Side-chain changes in a minibinder for ClpS

The starting design is a 91-residue minibinder that lays its first two helices across a helical patch of ClpS, the bacterial ATP-dependent Clp protease adapter protein. Every structure and binding outcome here is computed, with nothing measured.

Target sequence: MSDKNHQNDEQRGVAVKERTKTKRPKLYKVLLHNDDFTTMEFVIEILTRFFNKERTDAMRVMLLVHHTGAGVAGVYTHEIAETKVAIVTEYAEKHEHPLKVSMEAD

Starting design: RIRQQRIDAIDDATADAPLLEDYWDRHGPIPRNVVLFIIRYQQEGVGPALPDPDAFDRLYARAEAEPSPRTALRMLLDELREQAGILRRLL

In silico complex, binder last:
């Protein structure tokens, strides 16, 4: 007797949220954090490339990161926010920037 | 092509000037090195559409010589408004 077939991907295709129609998914802010080495140019690149910010809004968020220490790059569901944190962190590491990216409940 | 670039530049300059004023009012002084970066950022965005391609280089030189970040920012805001006006007359 094997329960290995019980883990079949067929059940994953019914990934309907169990939430009721009156309850919304919890949302998470993705934050970029200021540091002394990441350039302002790179922060703007991250915002435009990974967070779909237009030029003016990217400038606004970059100013907030520089001035206040952190800026909100976007607000997403948990899974999307986790993905954004992961891909941006990897991109920053690849390009030798110490940019810290995190997420927190909105 | 140049007509669309000028339309985009007008939109950017028109949005950016009040954004920077509002930011200064709400968050306090923008540091001088950041104002200089913003001038270069505006040069990349708005500059290609201008009839005078050297306008932002001259602005940068003036702002670089200016010790007051408030005065340097005012130079940028005046330039953005002036260039948007020039571009509108060319359309």
């Amino acid at each position: 007797m094997s329960d290995k077939n019980h883990q079949n991907d067929e059940q994953r295709g019914v990934a309907v949220k169990e939430r009721t129609k009156t309850k919304r998914p919890k949302l998470y802010k993705v934050l970029l954090h200021n540091d002394d080495f990441t350039t302002m140019e790179f922060v703007i690149e991250i915002l435009t490339r990974f967070f779909n910010k237009e030029r003016t809004d990217a400038m606004r968020v970059m100013l907030l990161v520089h001035h206040t220490g952190a800026g909100v790059a976007g607000v997403y569901t948990h899974e999307i926010a986790e993905t954004k944190v992961a891909i941006v962190t990897e991109y920053a590491e690849k390009h030798e920037h110490p940019l810290k990216v995190s997420m927190e409940a909105d | 092509r140049i007509r669309q670039q000028r339309i985009d530049a007008i939109d950017d300059a028109t949005a950016d000037a009040p954004l920077l004023e509002d930011y200064w009012d709400r968050h306090g002084p923008i540091p001088r090195n950041v104002v200089l970066f913003i001038i270069r950022y505006q040069q990349e965005g708005v500059g290609p559409a201008l009839p005078d391609p050297d306008a932002f280089d001259r602005l940068y030189a003036r702002a670089e010589a200016e010790p007051s970040p408030r005065t340097a920012l005012r130079m940028l805001l005046d330039e953005l408004r002036e260039q948007a006006g020039i571009l509108r007359r060319l359309l």

Binder helix 1 runs along the target from R55 to H67, while helix 2 covers target M40, I44, M59 and their neighbors. Each variant mutates the baseline, the best binder so far, and its mutations carry forward only if it becomes the new baseline.

Problem: Binder V34, in helix 2, rests on target M40 and H66. What does V34L do?

Solution: Predicted binding is much weaker, with no reliable placement on ClpS. The site may lack room for a longer side chain.

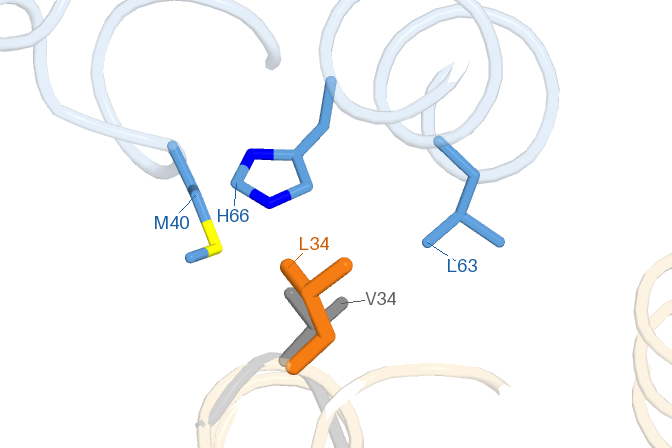
V34L near target M40, L63 and H66, with the old side chain gray, the new one orange and target residues blue. Only one of the repeated predictions is pictured each time, with dashes for its possible hydrogen bonds; only those that persist from model to model count as bonds in the text.

Problem: Binder Y23, in helix 1, contacts target L63, L64 and H67 and hydrogen-bonds to the L63 backbone. Binder F37, in helix 2, sits among target M40, E41, I44 and M62. How does Y23R+F37I fare?

Solution: The pair is computed to be very unfavorable, and docking becomes uncertain. Losing either aromatic ring could cost nonpolar packing.

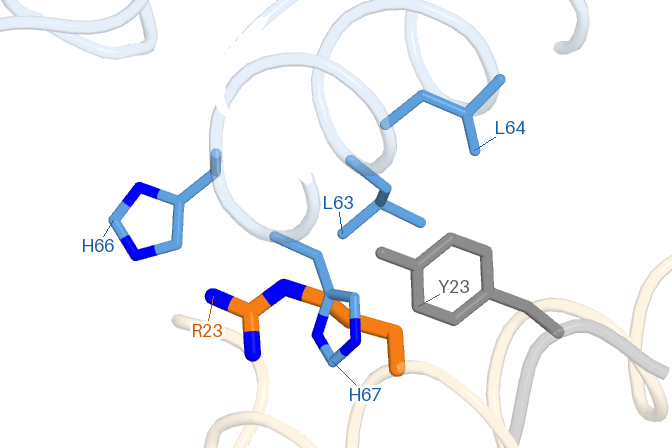
Y23R, overlaid on the baseline pose, near target L63, L64, H66 and H67.

Problem: Binder N33, in helix 2, grazes target M40. What about N33Y?

Solution: Predicted binding falls sharply, leaving no dependable pose. A bulky ring may fit this edge poorly.

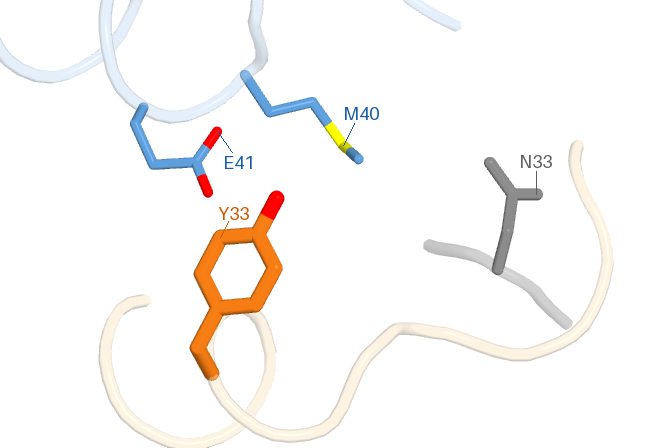
N33Y, overlaid on the baseline pose, beside target M40 and E41.

Problem: Binder L20, in helix 1, touches target M59. Binder Y41, in helix 2, lies against target I44, R55 and M59 and hydrogen-bonds with R55. What follows from L20M+Y41W?

Solution: Modelled binding is far weaker and the arrangement unclear. Tryptophan's bulk and missing hydroxyl may matter, though L20M could contribute.

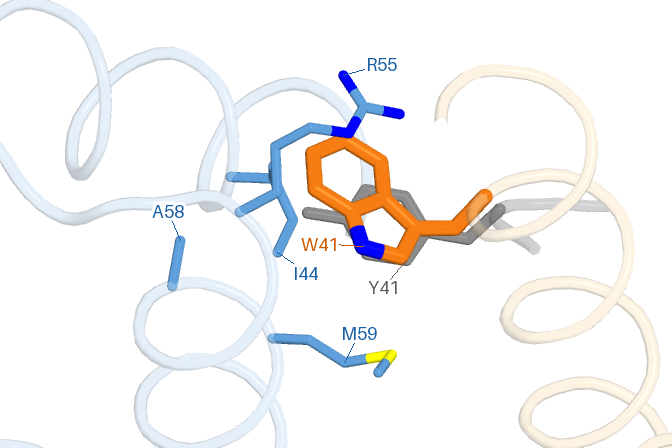
Y41W among target I44, R55, A58 and M59.

Problem: Binder A15, in helix 1, brushes target T56, while binder F37 occupies its largely nonpolar site. What does A15M+F37E do?

Solution: It is computed to be strongly unfavorable, without a credible complex. Glutamate plausibly clashes with the nonpolar surroundings and the charge of target E41, but its effect is not isolated.

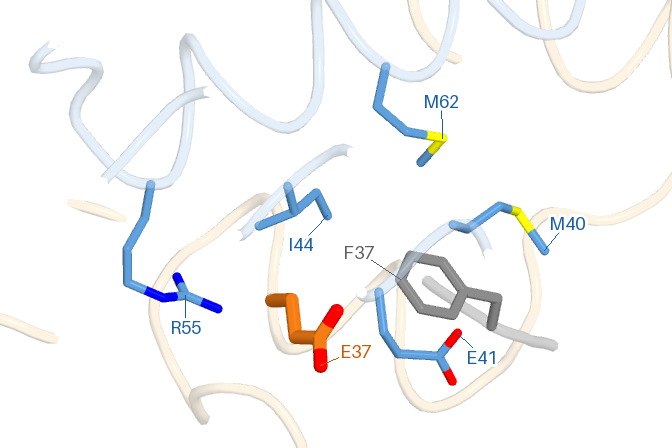
F37E, overlaid on the baseline pose, near target M40, E41, I44 and M62.

Problem: Neither binder R1, at the chain's start, nor D25, in helix 1, consistently touches ClpS. How does R1S+D25N compare?

Solution: Predicted binding is much weaker and placement unreliable. The contacts do not explain this.

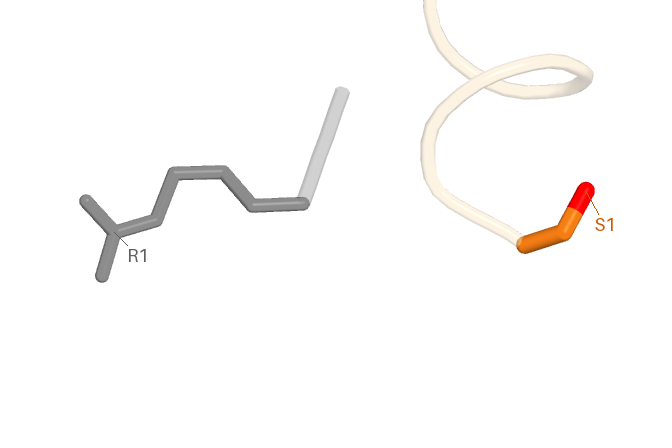
R1S, overlaid on the baseline pose, with no target residue nearby.

Problem: Binder I38, in helix 2, meets target M59 and L63, and binder Y41 shares M59. What happens with I38K+Y41R?

Solution: Predicted binding drops steeply, and no clear pose emerges. Two added positive charges probably suit neither the nonpolar surface nor nearby target R55.

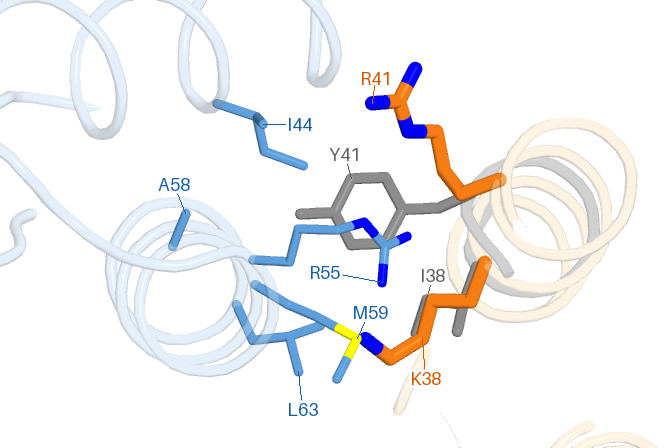
I38K+Y41R, overlaid on the baseline pose, near target I44, R55, M59 and L63.

Problem: At the same two positions around target M59, what does I38F+Y41I give?

Solution: The computed effect is very unfavorable, with docking uncertain. Both replacements are hydrophobic, suggesting that shape or the tyrosine's hydrogen bonding also matters.

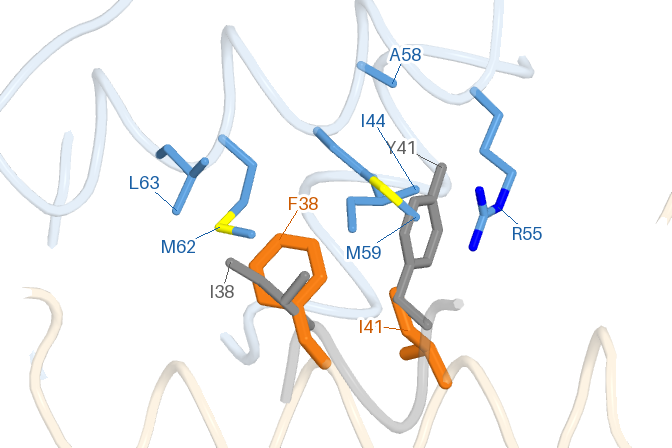
I38F+Y41I near target I44, R55, M59, M62 and L63.

Problem: Binder F37 reaches target I44 and M62, while binder G45, in helix 2, skims target R55. What about F37I+G45I?

Solution: Predicted binding is far weaker, with no trustworthy placement. Lost ring packing or new crowding at position 45 could be responsible.

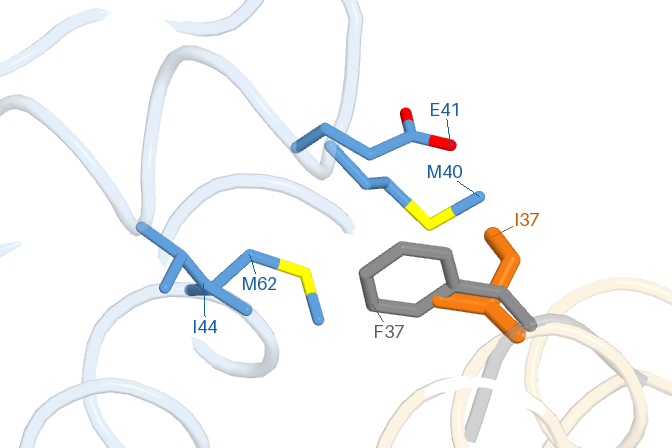
F37I, overlaid on the baseline pose, near target M40, E41, I44 and M62.

Problem: Binder D11, in helix 1, has no lasting target contact. What does D11R do?

Solution: Predicted binding is much stronger, and this becomes the baseline. R11 also stays clear of ClpS, and binder I38 loses its contact with target L63, so contacts do not explain the gain. Reversing a charge in an acidic stretch might steady the helix.

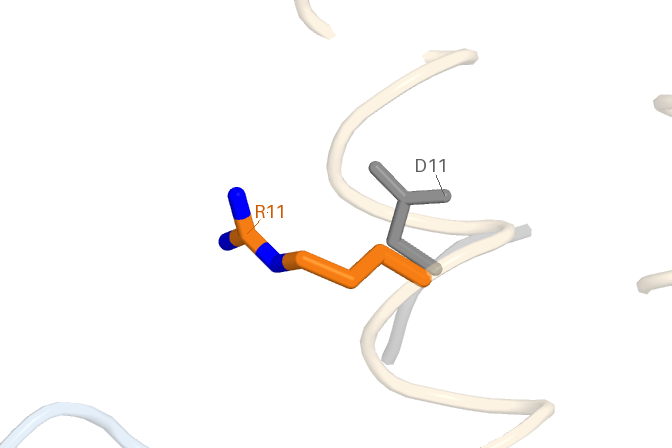
D11R, with no target residue close enough to show.

Problem: Binder Y23 now contacts target L63 and H67, retaining its hydrogen bond. Binder Q42, in helix 2, grazes target R55 and M59. How does Y23R+Q42S fare?

Solution: Modelled binding weakens greatly, and the pose is uncertain. Arginine may replace the ring's packing poorly, although Q42S could share the blame.

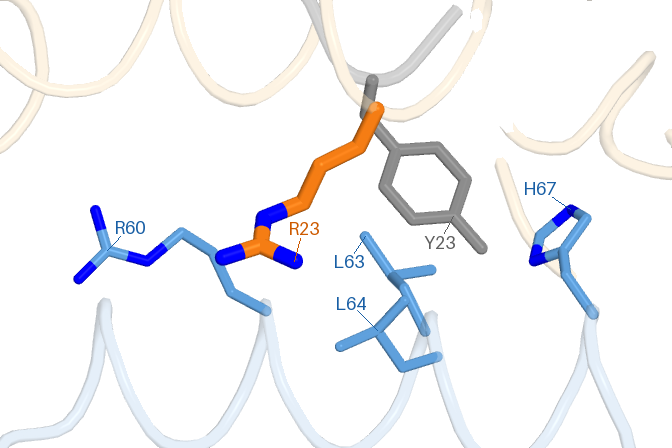
Y23R near target R60, L63, L64 and H67.

Problem: Binder G28, in the loop between helices 1 and 2, makes no consistent target contact. What follows from G28I?

Solution: It is computed to be very unfavorable. I28 reaches target H67, but binder L20 leaves target M59. Replacing flexible glycine may shift helix 1 in a way this baseline accommodates poorly.

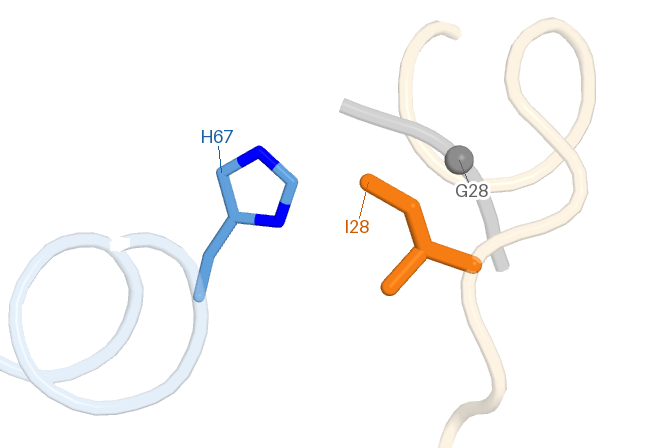
G28I beside target H67.

Problem: Binder F37 still nestles among target M40, E41, I44 and M62. What does F37V do?

Solution: Predicted binding is far weaker, with no reliable complex. This single mutation isolates position 37, where valine is probably too short to fill the site.

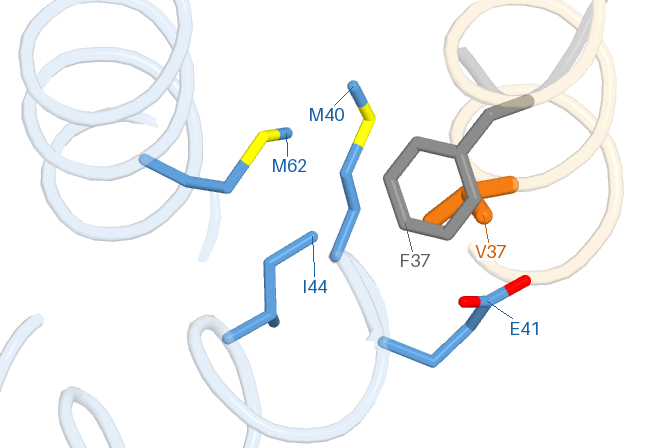
F37V among target M40, E41, I44 and M62.

Problem: Binder N33 remains in light contact with target M40. How does N33L compare?

Solution: Predicted binding declines sharply, and docking is unresolved. Together with N33Y, this suggests a preference for small polar side chains here.

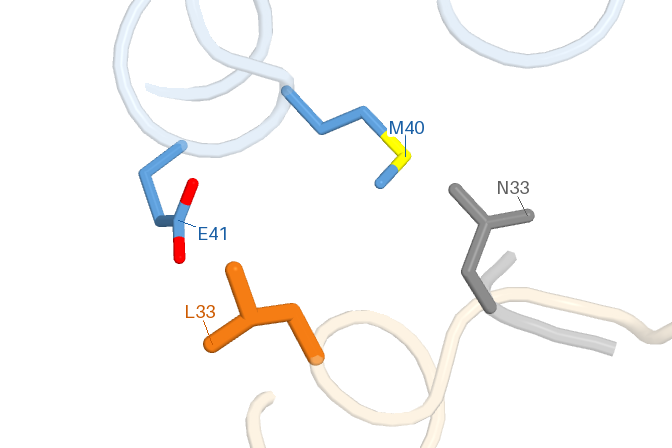
N33L, overlaid on the baseline pose, beside target M40 and E41.

Problem: Binder loop residue P31 brushes target H66. What happens with P31D?

Solution: The mutation is computed to be strongly unfavorable. D31 hydrogen-bonds to target H66, while binder L20 loses target M59. Proline's rigidity may be worth more than the added bond.

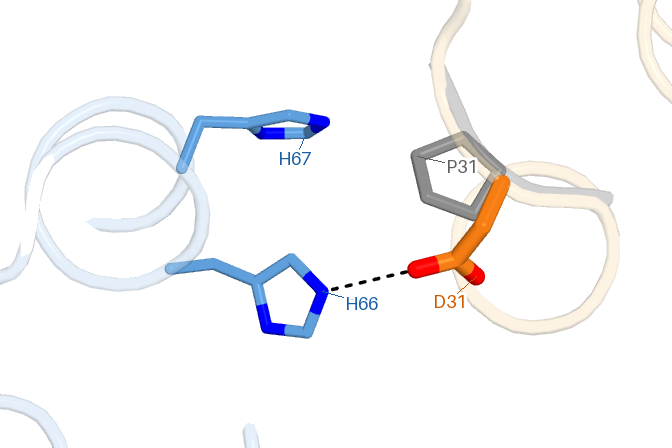
P31D near target H66 and H67.

Problem: Binder D16, in helix 1, lies against target T56 and M59 and hydrogen-bonds to T56, while binder G28 has no steady partner. What does D16A+G28I give?

Solution: Predicted binding is stronger, and both mutations join the baseline. A16 touches target M59 and I28 touches target H67. Binder A15 gains packing against target T56, and binder L19 and I30 against target L63. The hydrogen bonds from binder positions 16 and 23 disappear, as does L20's contact with target M59. Since G28I alone fares badly, the smaller alanine may let the helix settle into a position that suits the altered loop.

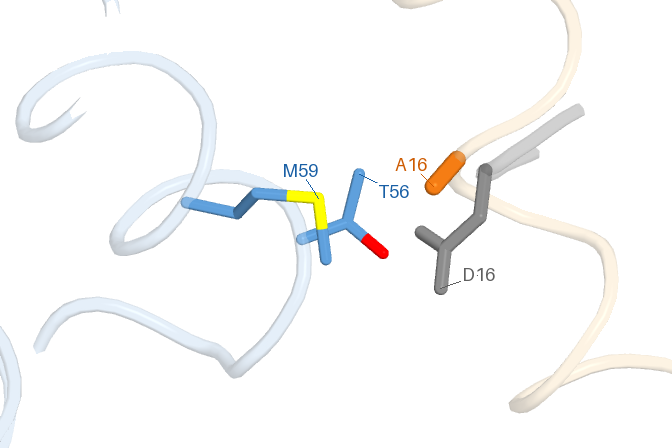
D16A beside target T56 and M59.

Problem: In this baseline, binder D12, in helix 1, only skims target T56, and binder N33 skims target M40. What about D12E+N33D?

Solution: The pair is computed to be favorable and is carried forward. E12 lies against target R55 and forms a salt bridge with it, while its backbone hydrogen-bonds to target T56. D33 still just grazes target M40. Glutamate's longer reach is a plausible cause, but neither mutation is tested alone.

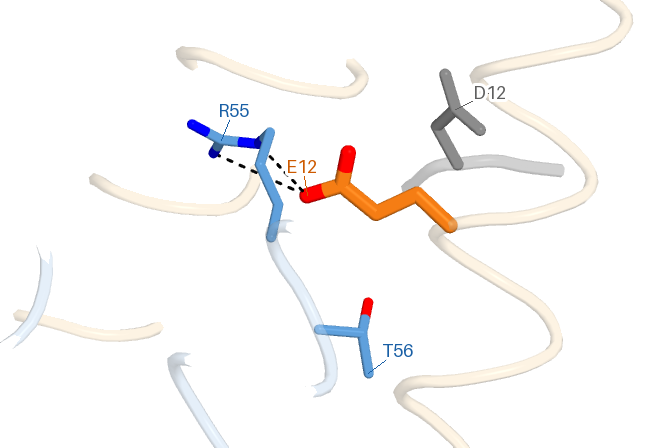
D12E beside target R55 and T56.

Problem: Binder Y23 rests on target L63 and H67, and binder R40, in helix 2, forms a salt bridge with target E41. How does Y23R+R40Y fare?

Solution: Predicted binding is much weaker, without a dependable pose. Losing the ring's packing, the charge pair or both could explain it.

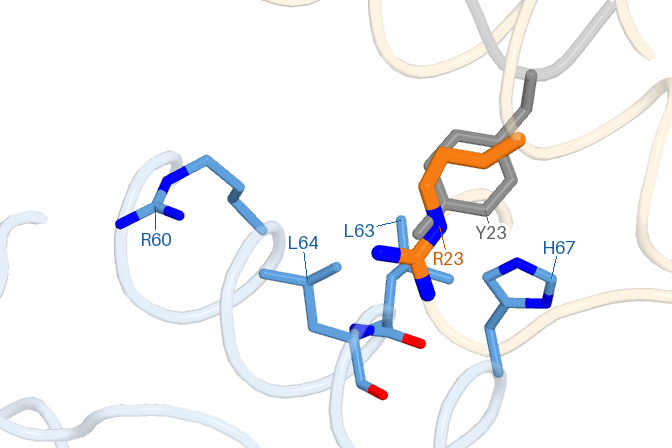
Y23R, overlaid on the baseline pose, near target R60, L63, L64 and H67.

The best design overall carries D11R+D12E+D16A+G28I+N33D, with a confidently modelled interface and much stronger predicted binding than the start.

Final design: RIRQQRIDAIREATAAAPLLEDYWDRHIPIPRDVVLFIIRYQQEGVGPALPDPDAFDRLYARAEAEPSPRTALRMLLDELREQAGILRRLL

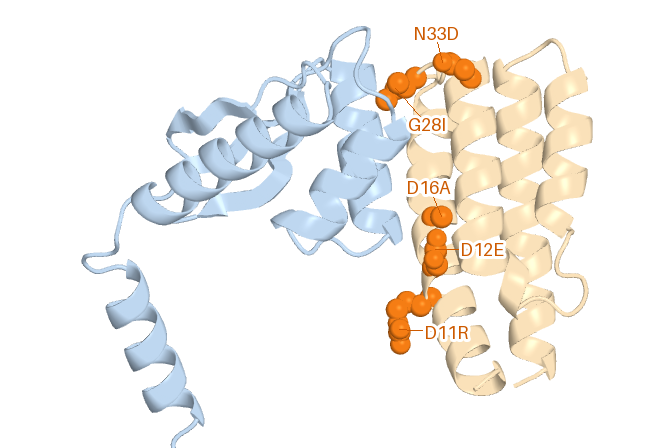
The final complex, with the target pale blue, the binder pale orange and side chains that differ from the start as orange spheres.

Against ClpS, the predictions favor a closely fitted nonpolar face on binder helix 2: compact V34 against target M40 and H66, aromatic F37 among target M40, I44 and M62, branched I38 on target M59 and L63, and Y41 hydrogen-bonding with target R55. Binder L19, Y23 and I30 cover target L63, and Y23 and I28 meet target H67, with I28 favored only alongside small A16.

Around this core, the favored design pairs binder E12 with target R55 and binder R40 with target E41. It also has arginine at position 11, proline at 31 and a small polar residue at 33. The predictions disfavor enlarging V34, shrinking F37 and placing bulky hydrophobic residues at 33. On the evidence of paired mutations only, they also disfavor replacing Y23 or Y41 and putting charges into the nonpolar core.